# A nanobody against a Shewanella DUF4286 protein

A glutamate stands on a strand of this DUF4286 family protein from Shewanella, carrying a negative charge among leucine, valine and phenylalanine neighbours. Beside the strands lie a helix and loops rich in polar side chains. The binder is a nanobody, mutated one position at a time, and each variant is compared with the baseline, the best design up to that point.

Target sequence: MIIYQVDLKIKNEVLVEYLSWLKPHIEKMMTFQGFLNAELCERVDLIDKGFSHFSVIYHLISEVDLQAYFDTYAKAMRDEGSKRFGDACQASRTVYRVNMSIERD

Starting nanobody: QVQLQESGGGLVQAGGSLRLSCAASGSISGVLARTWYRQAPGKQREWVATMLSGGTKFYASSVEGRFTLSRDNAKNTVYLQMNSLKPEDTAVYYCNLLTPTGNYWGQGTQVTVSS

Here is the predicted structure of the unmutated complex.
Amino acid sequence: MIIYQVDLKIKNEVLVEYLSWLKPHIEKMMTFQGFLNAELCERVDLIDKGFSHFSVIYHLISEVDLQAYFDTYAKAMRDEGSKRFGDACQASRTVYRVNMSIERD
Amino acid sequence: QVQLQESGGGLVQAGGSLRLSCAASGSISGVLARTWYRQAPGKQREWVATMLSGGTKFYASSVEGRFTLSRDNAKNTVYLQMNSLKPEDTAVYYCNLLTPTGNYWGQGTQVTVSS
Repeated sequence: MIIYQVDLKIKNEVLVEYLSWLKPHIEKMMTFQGFLNAELCERVDLIDKGFSHFSVIYHLISEVDLQAYFDTYAKAMRDEGSKRFGDACQASRTVYRVNMSIERD
Repeated sequence: QVQLQESGGGLVQAGGSLRLSCAASGSISGVLARTWYRQAPGKQREWVATMLSGGTKFYASSVEGRFTLSRDNAKNTVYLQMNSLKPEDTAVYYCNLLTPTGNYWGQGTQVTVSS
């Protein structure tokens, strides 16, 4: 299990347009091999005047699937956002391997 | 299917106040944002204010300190309290509801501020 986390810093004046565009963009990501689910999350512990902070958390089956996405589709998918929004949205990316999952009894 | 109805627009003298309402009806789940826009004749639509689902509020610099968002969840209604109105605030005001299933617009309410 791999987590691919995309952190987004979005200017408030374009937030609604960005989130409206983002939904079908995430749906397209979910068509790639190994993508299991995605969560759109609002960051609630940061005050950053003029900006909103969101994260898209993708769960993937394996590192091989994520590497295939990076090699094949990632540039095109990243360009969709940067072409449309430019400097109004900044993205950073983090990858985690899930070593253990624990559920409440 | 979500339907939005704005109300509360009208004619007011400069320095006056109005409260706009945007009532939502239909199947609503997982609202992400509630937003007001405005459009003056011959101009592009302008972002005014947004309330996120968690209650965080943002305002355009031209209205900050004068306009206030609030909501009544029992009525599925968002309000824009507009104080210290200026002739430059004259516009059609539109509400927008962003949900996981759609991006919905009201039909607008006219606000006219006379000097």

All structures and outcomes here are model predictions, and experiments might tell a different story. Numbering runs sequentially along each chain, without an antibody numbering scheme. The starting nanobody has no reliably predicted placement on the target.

## L98->Y

When L98->Y goes into the binder's CDR3, predicted affinity falls. Neither the leucine nor the larger tyrosine gives a dependable complex, so contacts cannot explain the difference. The starting sequence remains the baseline.

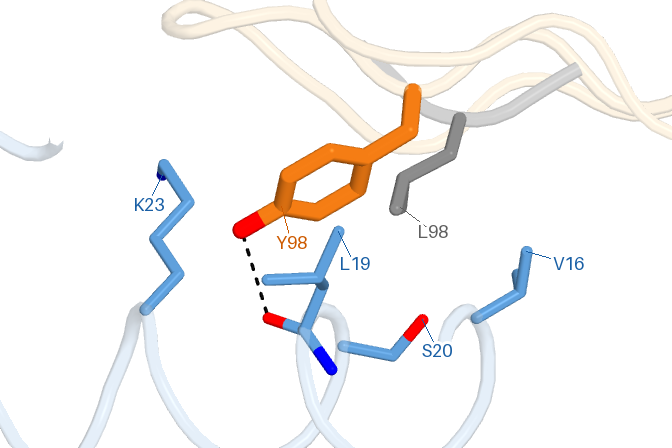
L98->Y near target V16, L19, S20 and K23, with the old side chain gray, the new one orange and target residues blue. Each close-up shows one of several predicted models, with close polar atoms joined by dashes; the text follows the consensus of the predictions, so the two can differ.

## P100->I

Checked in silico, P100->I looks like an upgrade. The nanobody now settles into a defined position, with the backbone of I100 in CDR3 hydrogen-bonded to target K23. Proline restricts the main chain, so removing it may let the loop reach this lysine. The mutation is carried forward.

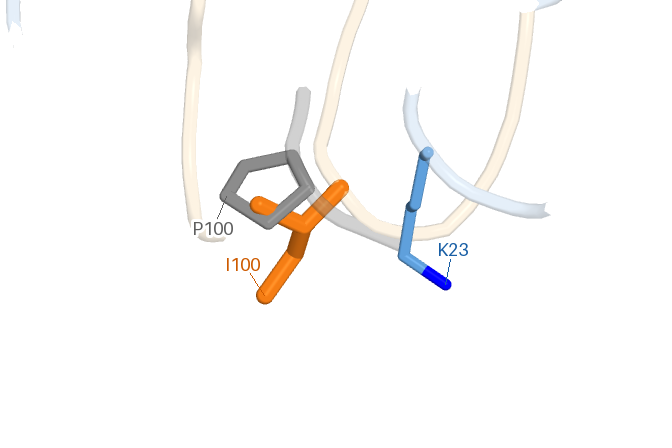
P100->I beside target K23.

## L98->I

It seems that L98->I is strongly unfavorable to predicted binding. In the baseline, L98 rests against V16, L19 and S20 on the target helix; with isoleucine, the placement becomes uncertain. These isomers differ in where they branch, which suggests that shape matters here beyond hydrophobicity. L98 stays.

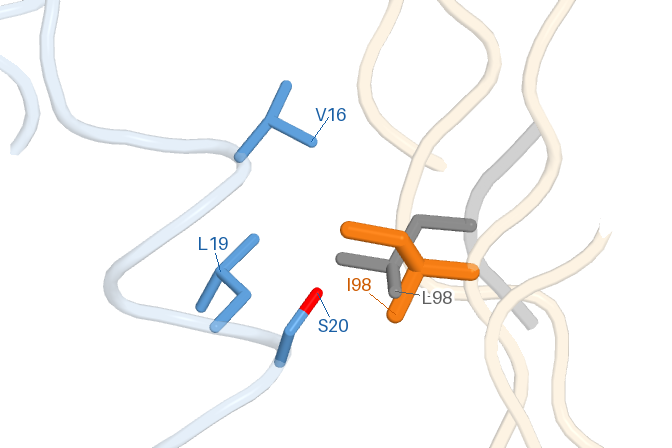
L98->I with target V16, L19 and S20.

## L52->N

Of the baseline and the L52->N variant, the better predicted binder is the baseline. L52 in CDR2 lies against target E42 and F54, whereas asparagine trades that packing for a hydrogen bond to E42. Binder S53 also bonds to E42 and binder L32 meets target L19, while binder L98 leaves target S20. The polar gains apparently do not repay the lost nonpolar contact.

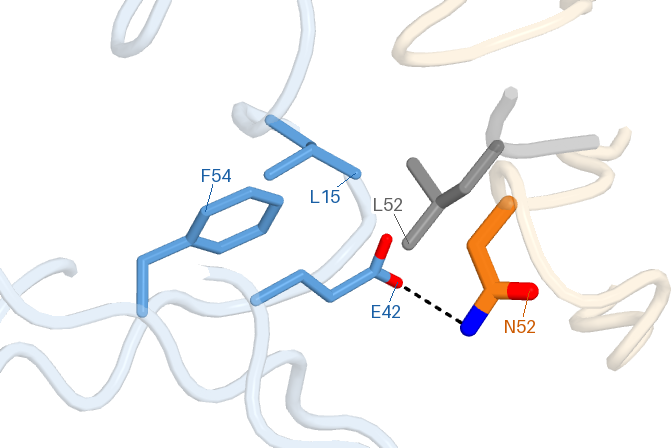
L52->N with target L15, E42 and F54.

## F58->H

The computed outcome for F58->H is strongly positive for binding. Phenylalanine at this CDR2 position only leans on target N12 and S52. Histidine still packs against N12 and hydrogen-bonds to both, its ring nitrogens suiting these polar partners. Elsewhere, binder S53 and the G54 backbone bond to target E42, and binder E64 forms a salt bridge with target K49, suggesting that the whole interface seats better. H58 joins the baseline.

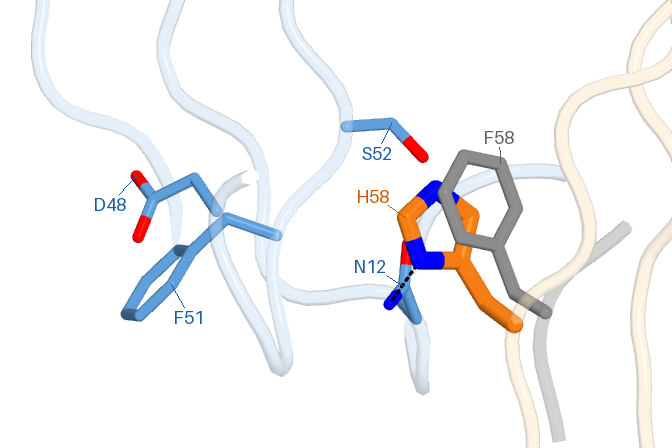
F58->H with target N12, D48, F51 and S52.

## L52->W

With L52->W in the binder, predicted affinity falls sharply. Leucine's fit against target E42 and F54 gives way to a complex with no dependable arrangement. The indole ring is probably too large for the space, and L52 is retained.

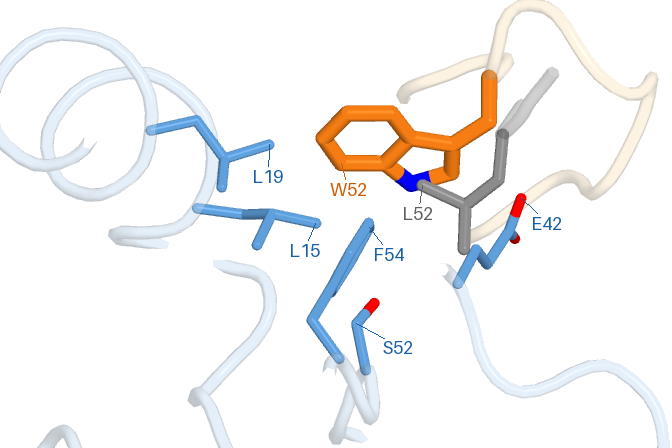
L52->W with target L15, L19, E42, S52 and F54.

## S53->L

In silico, S53->L looks like a downgrade. The CDR2 serine hydrogen-bonds to target E42, which leucine only grazes, and the backbone bond from binder G54 to E42 also disappears. A bulky nonpolar group may disturb the loop's approach to the carboxylate. The baseline is unchanged.

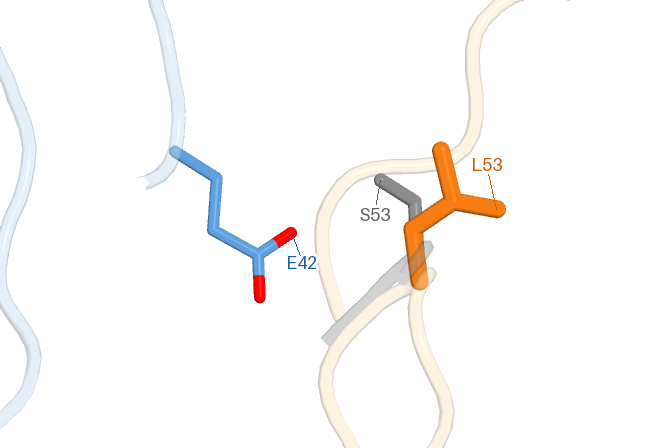
S53->L beside target E42.

## H58->Y

H58->Y appears unfavorable to predicted binding. Tyrosine packs against target N12 and F51 and bonds to the F51 backbone, while binder N96 gains contact with target V16. Histidine's hydrogen bonds to target N12 and S52 are gone, however. Since phenylalanine also lacks them, those particular bonds probably explain the preference for H58, which stays.

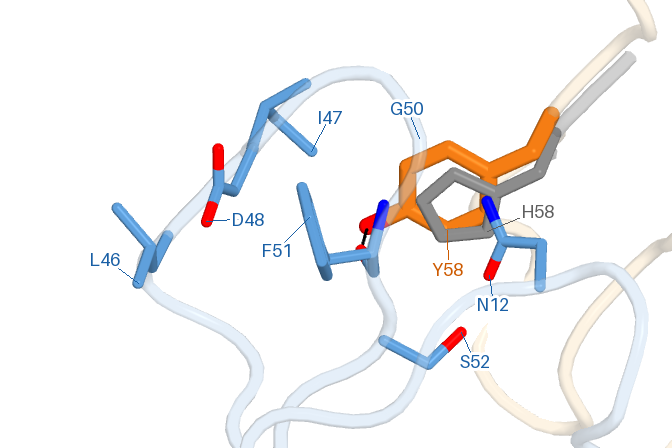
H58->Y with nearby target residues including N12, F51 and S52.

## L32->P

Between the baseline and the L32->P variant, the baseline is by far the better predicted binder. L32 in CDR1 packs against target L40, whereas proline merely brushes target L19. The mutation removes a hydrophobic pairing and may also distort the loop, so it is discarded.

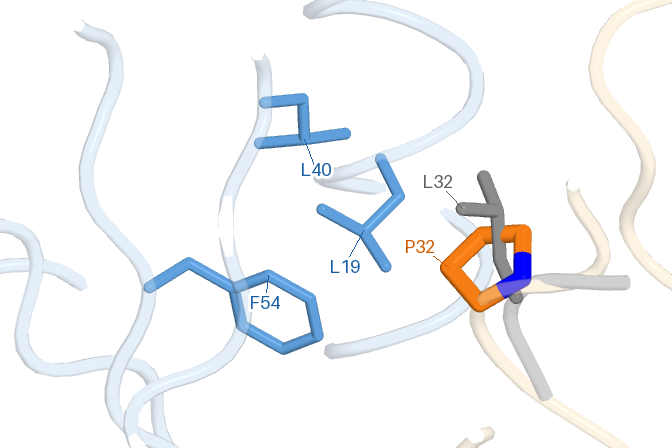
L32->P with target L19, L40 and F54.

## G54->N

The computed effect of G54->N on binding is negative. The CDR2 glycine bonds to target E42 through its backbone; asparagine also hydrogen-bonds to E42 and packs against it and target V44. Yet binder L52 loses its contact with target F54, suggesting that accommodating the amide shifts the loop. Glycine remains in the baseline.

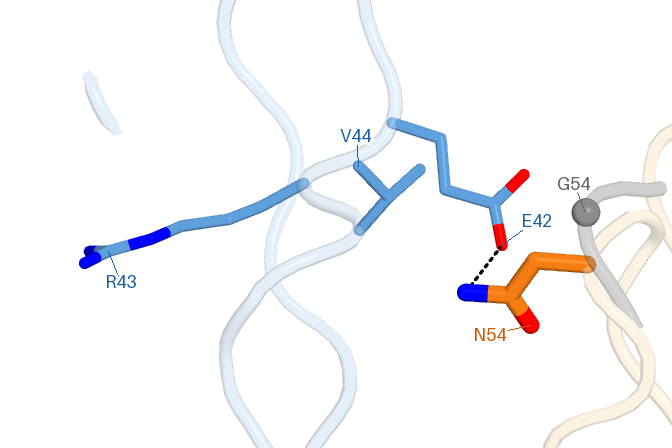
G54->N with target E42, R43 and V44.

## L98->F

When L98->F enters the binder, predicted affinity drops. Leucine in this baseline packs against target L19, and phenylalanine touches both L19 and S20. The wider contact does not explain the loss, though tyrosine and isoleucine likewise fare worse than leucine here. L98 is kept.

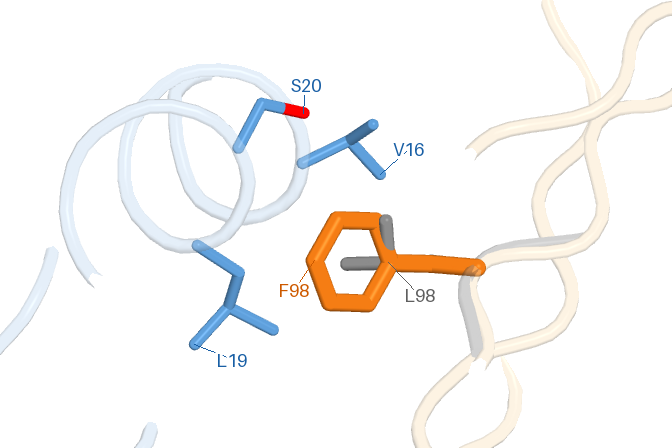
L98->F with target V16, L19 and S20.

## S53->G

Checked computationally, S53->G looks like an improvement. Serine's hydrogen bond to target E42 is lost and glycine hardly touches that residue, while binder N96 picks up packing against target V16. The local contacts offer no clear reason for the gain. Given leucine's result, this position may benefit from little bulk and a flexible backbone. G53 is carried forward.

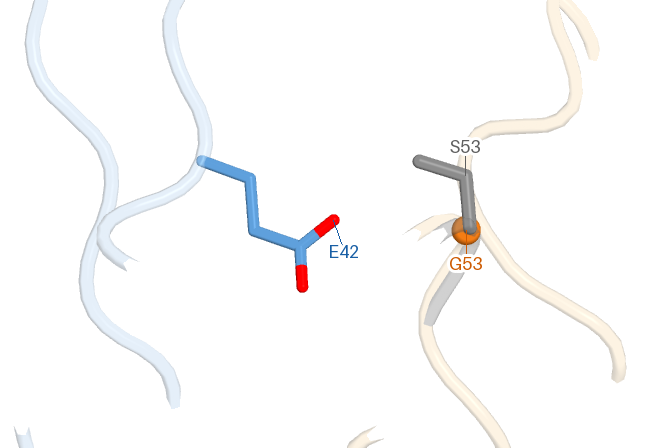
S53->G beside target E42.

## G30->N

G30->N seems inconsequential for predicted binding. Neither residue at this CDR1 position makes lasting contact with the target. Binder Y37 gains packing on target V16 and the binder's I100 backbone bonds to target K23, but without a net benefit. The baseline keeps G30.

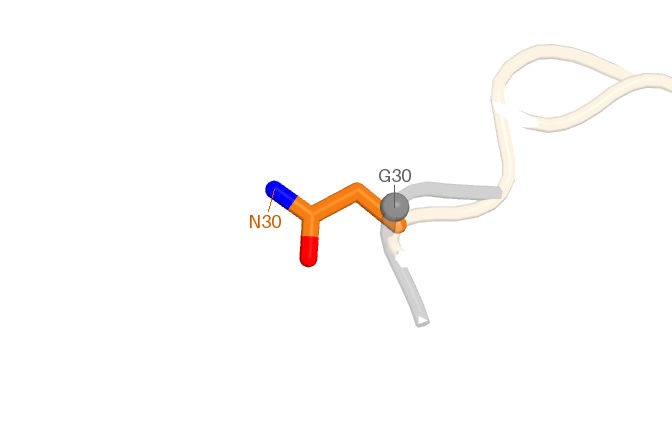
G30->N, with no target residue close enough to be drawn.

## I100->L

Of the baseline and the I100->L variant, the baseline is predicted to bind better. Both residues barely reach target K23 in these models, and the variant adds contact between binder Y37 and target V16. The contacts leave the decline unexplained, and I100 stays.

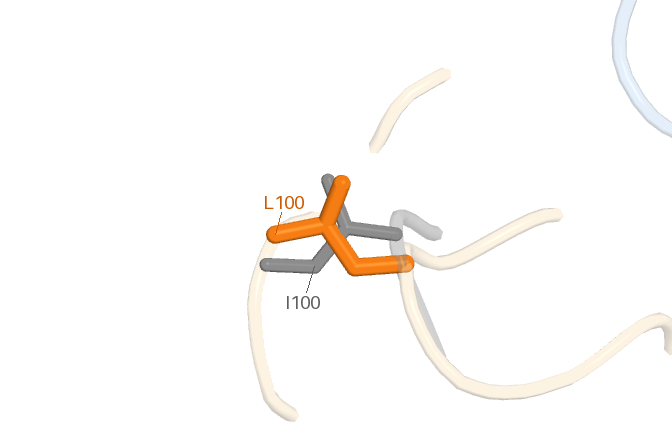
I100->L, with no target residue close enough to be drawn.

## G54->S

The computed outcome for G54->S is positive for binding. Serine preserves glycine's backbone hydrogen bond to target E42 and adds one from its side chain. A hydroxyl suits the carboxylate and, unlike asparagine's amide, is apparently compact enough to leave binder L52 seated against target F54. S54 enters the baseline.

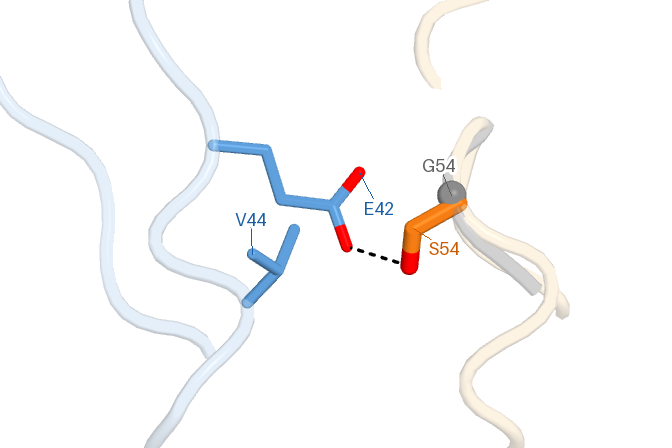
G54->S with target E42 and V44.

## A33->Y

Putting A33->Y into the binder lowers predicted affinity greatly. The CDR1 alanine just touches target L15, and with tyrosine the complex can no longer be placed reliably. A light contact need not mean spare room: the ring probably crowds the interface. A33 is retained.

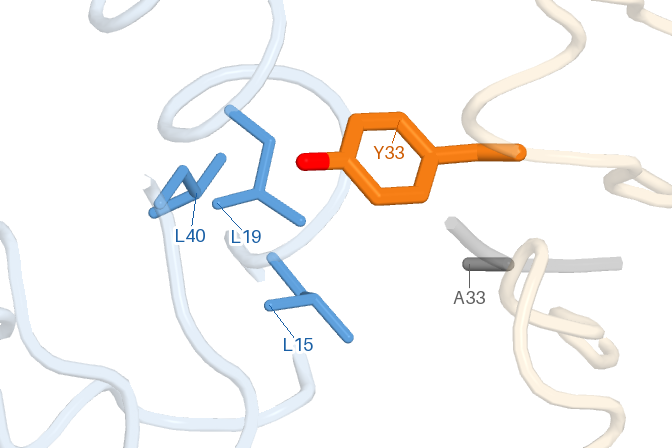
A33->Y with target L15, L19 and L40.

## L52->V

In silico, L52->V looks like a step down. Valine packs against the same target residues as leucine, E42 and F54, so the contacts alone do not account for it. The shorter side chain may fill the space less completely. L52 stays.

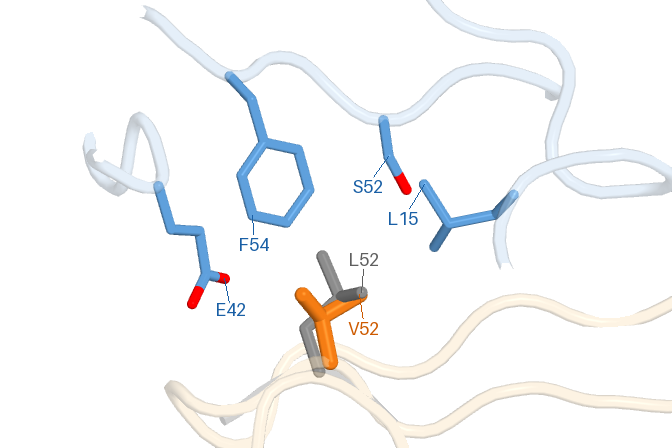
L52->V with target L15, E42, S52 and F54.

## L52->A

L52->A appears unfavorable to predicted binding. Alanine loses leucine's packing on target F54 and only skims target E42. Together with asparagine, tryptophan and valine, it suggests that the position needs a nonpolar group of leucine's size. The baseline stands.

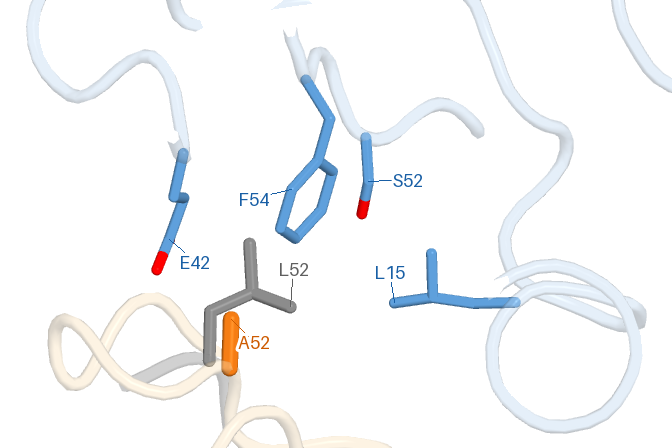
L52->A with target L15, E42, S52 and F54.

## What this target wants from a binder

The best design carries S53->G + G54->S + F58->H + P100->I. It is predicted to bind far better than the start, with a confidently modelled interface.

Final nanobody: QVQLQESGGGLVQAGGSLRLSCAASGSISGVLARTWYRQAPGKQREWVATMLGSGTKHYASSVEGRFTLSRDNAKNTVYLQMNSLKPEDTAVYYCNLLTITGNYWGQGTQVTVSS

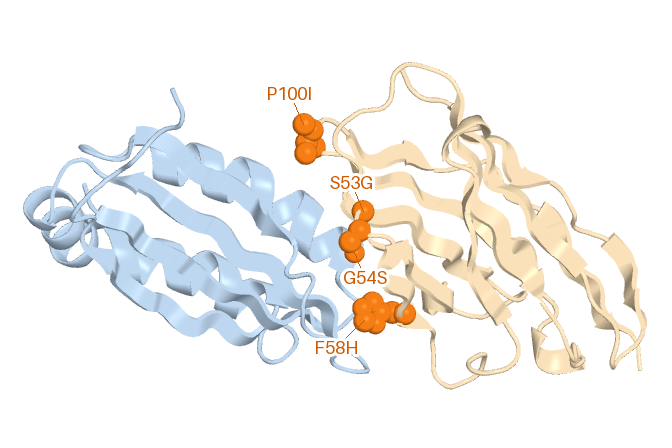
The final complex, with the target pale blue, the binder pale orange and side chains that differ from the start as orange spheres.

The predictions favor closely fitted leucines at binder positions 32, 52 and 98, meeting target L40, target E42 and F54, and target L19, respectively. In CDR2 they favor histidine at 58 for hydrogen bonds to target N12 and S52, glycine at 53, and serine at 54 to engage target E42 through both backbone and side chain. In CDR3, isoleucine is preferred to proline or leucine at 100, where the backbone bonds to target K23.

Other modelled contacts, untested by mutation, complete the interface. Binder T35, Y37 and N96 gather on target V16, and binder W47 lies against target N12 and E13. Binder E64 pairs with target K49, and binder N103 bonds to target S20.

The predictions most strongly disfavor large aromatics at binder positions 33 and 52, proline at 32 and isoleucine at 98. They also argue against shrinking L52 or making it polar, placing aromatics at 98, and adding bulk beyond serine at 53 or 54. Extra contacts alone are a poor guide: the favored side chains appear to be those that suit their partners while leaving neighbouring interactions intact.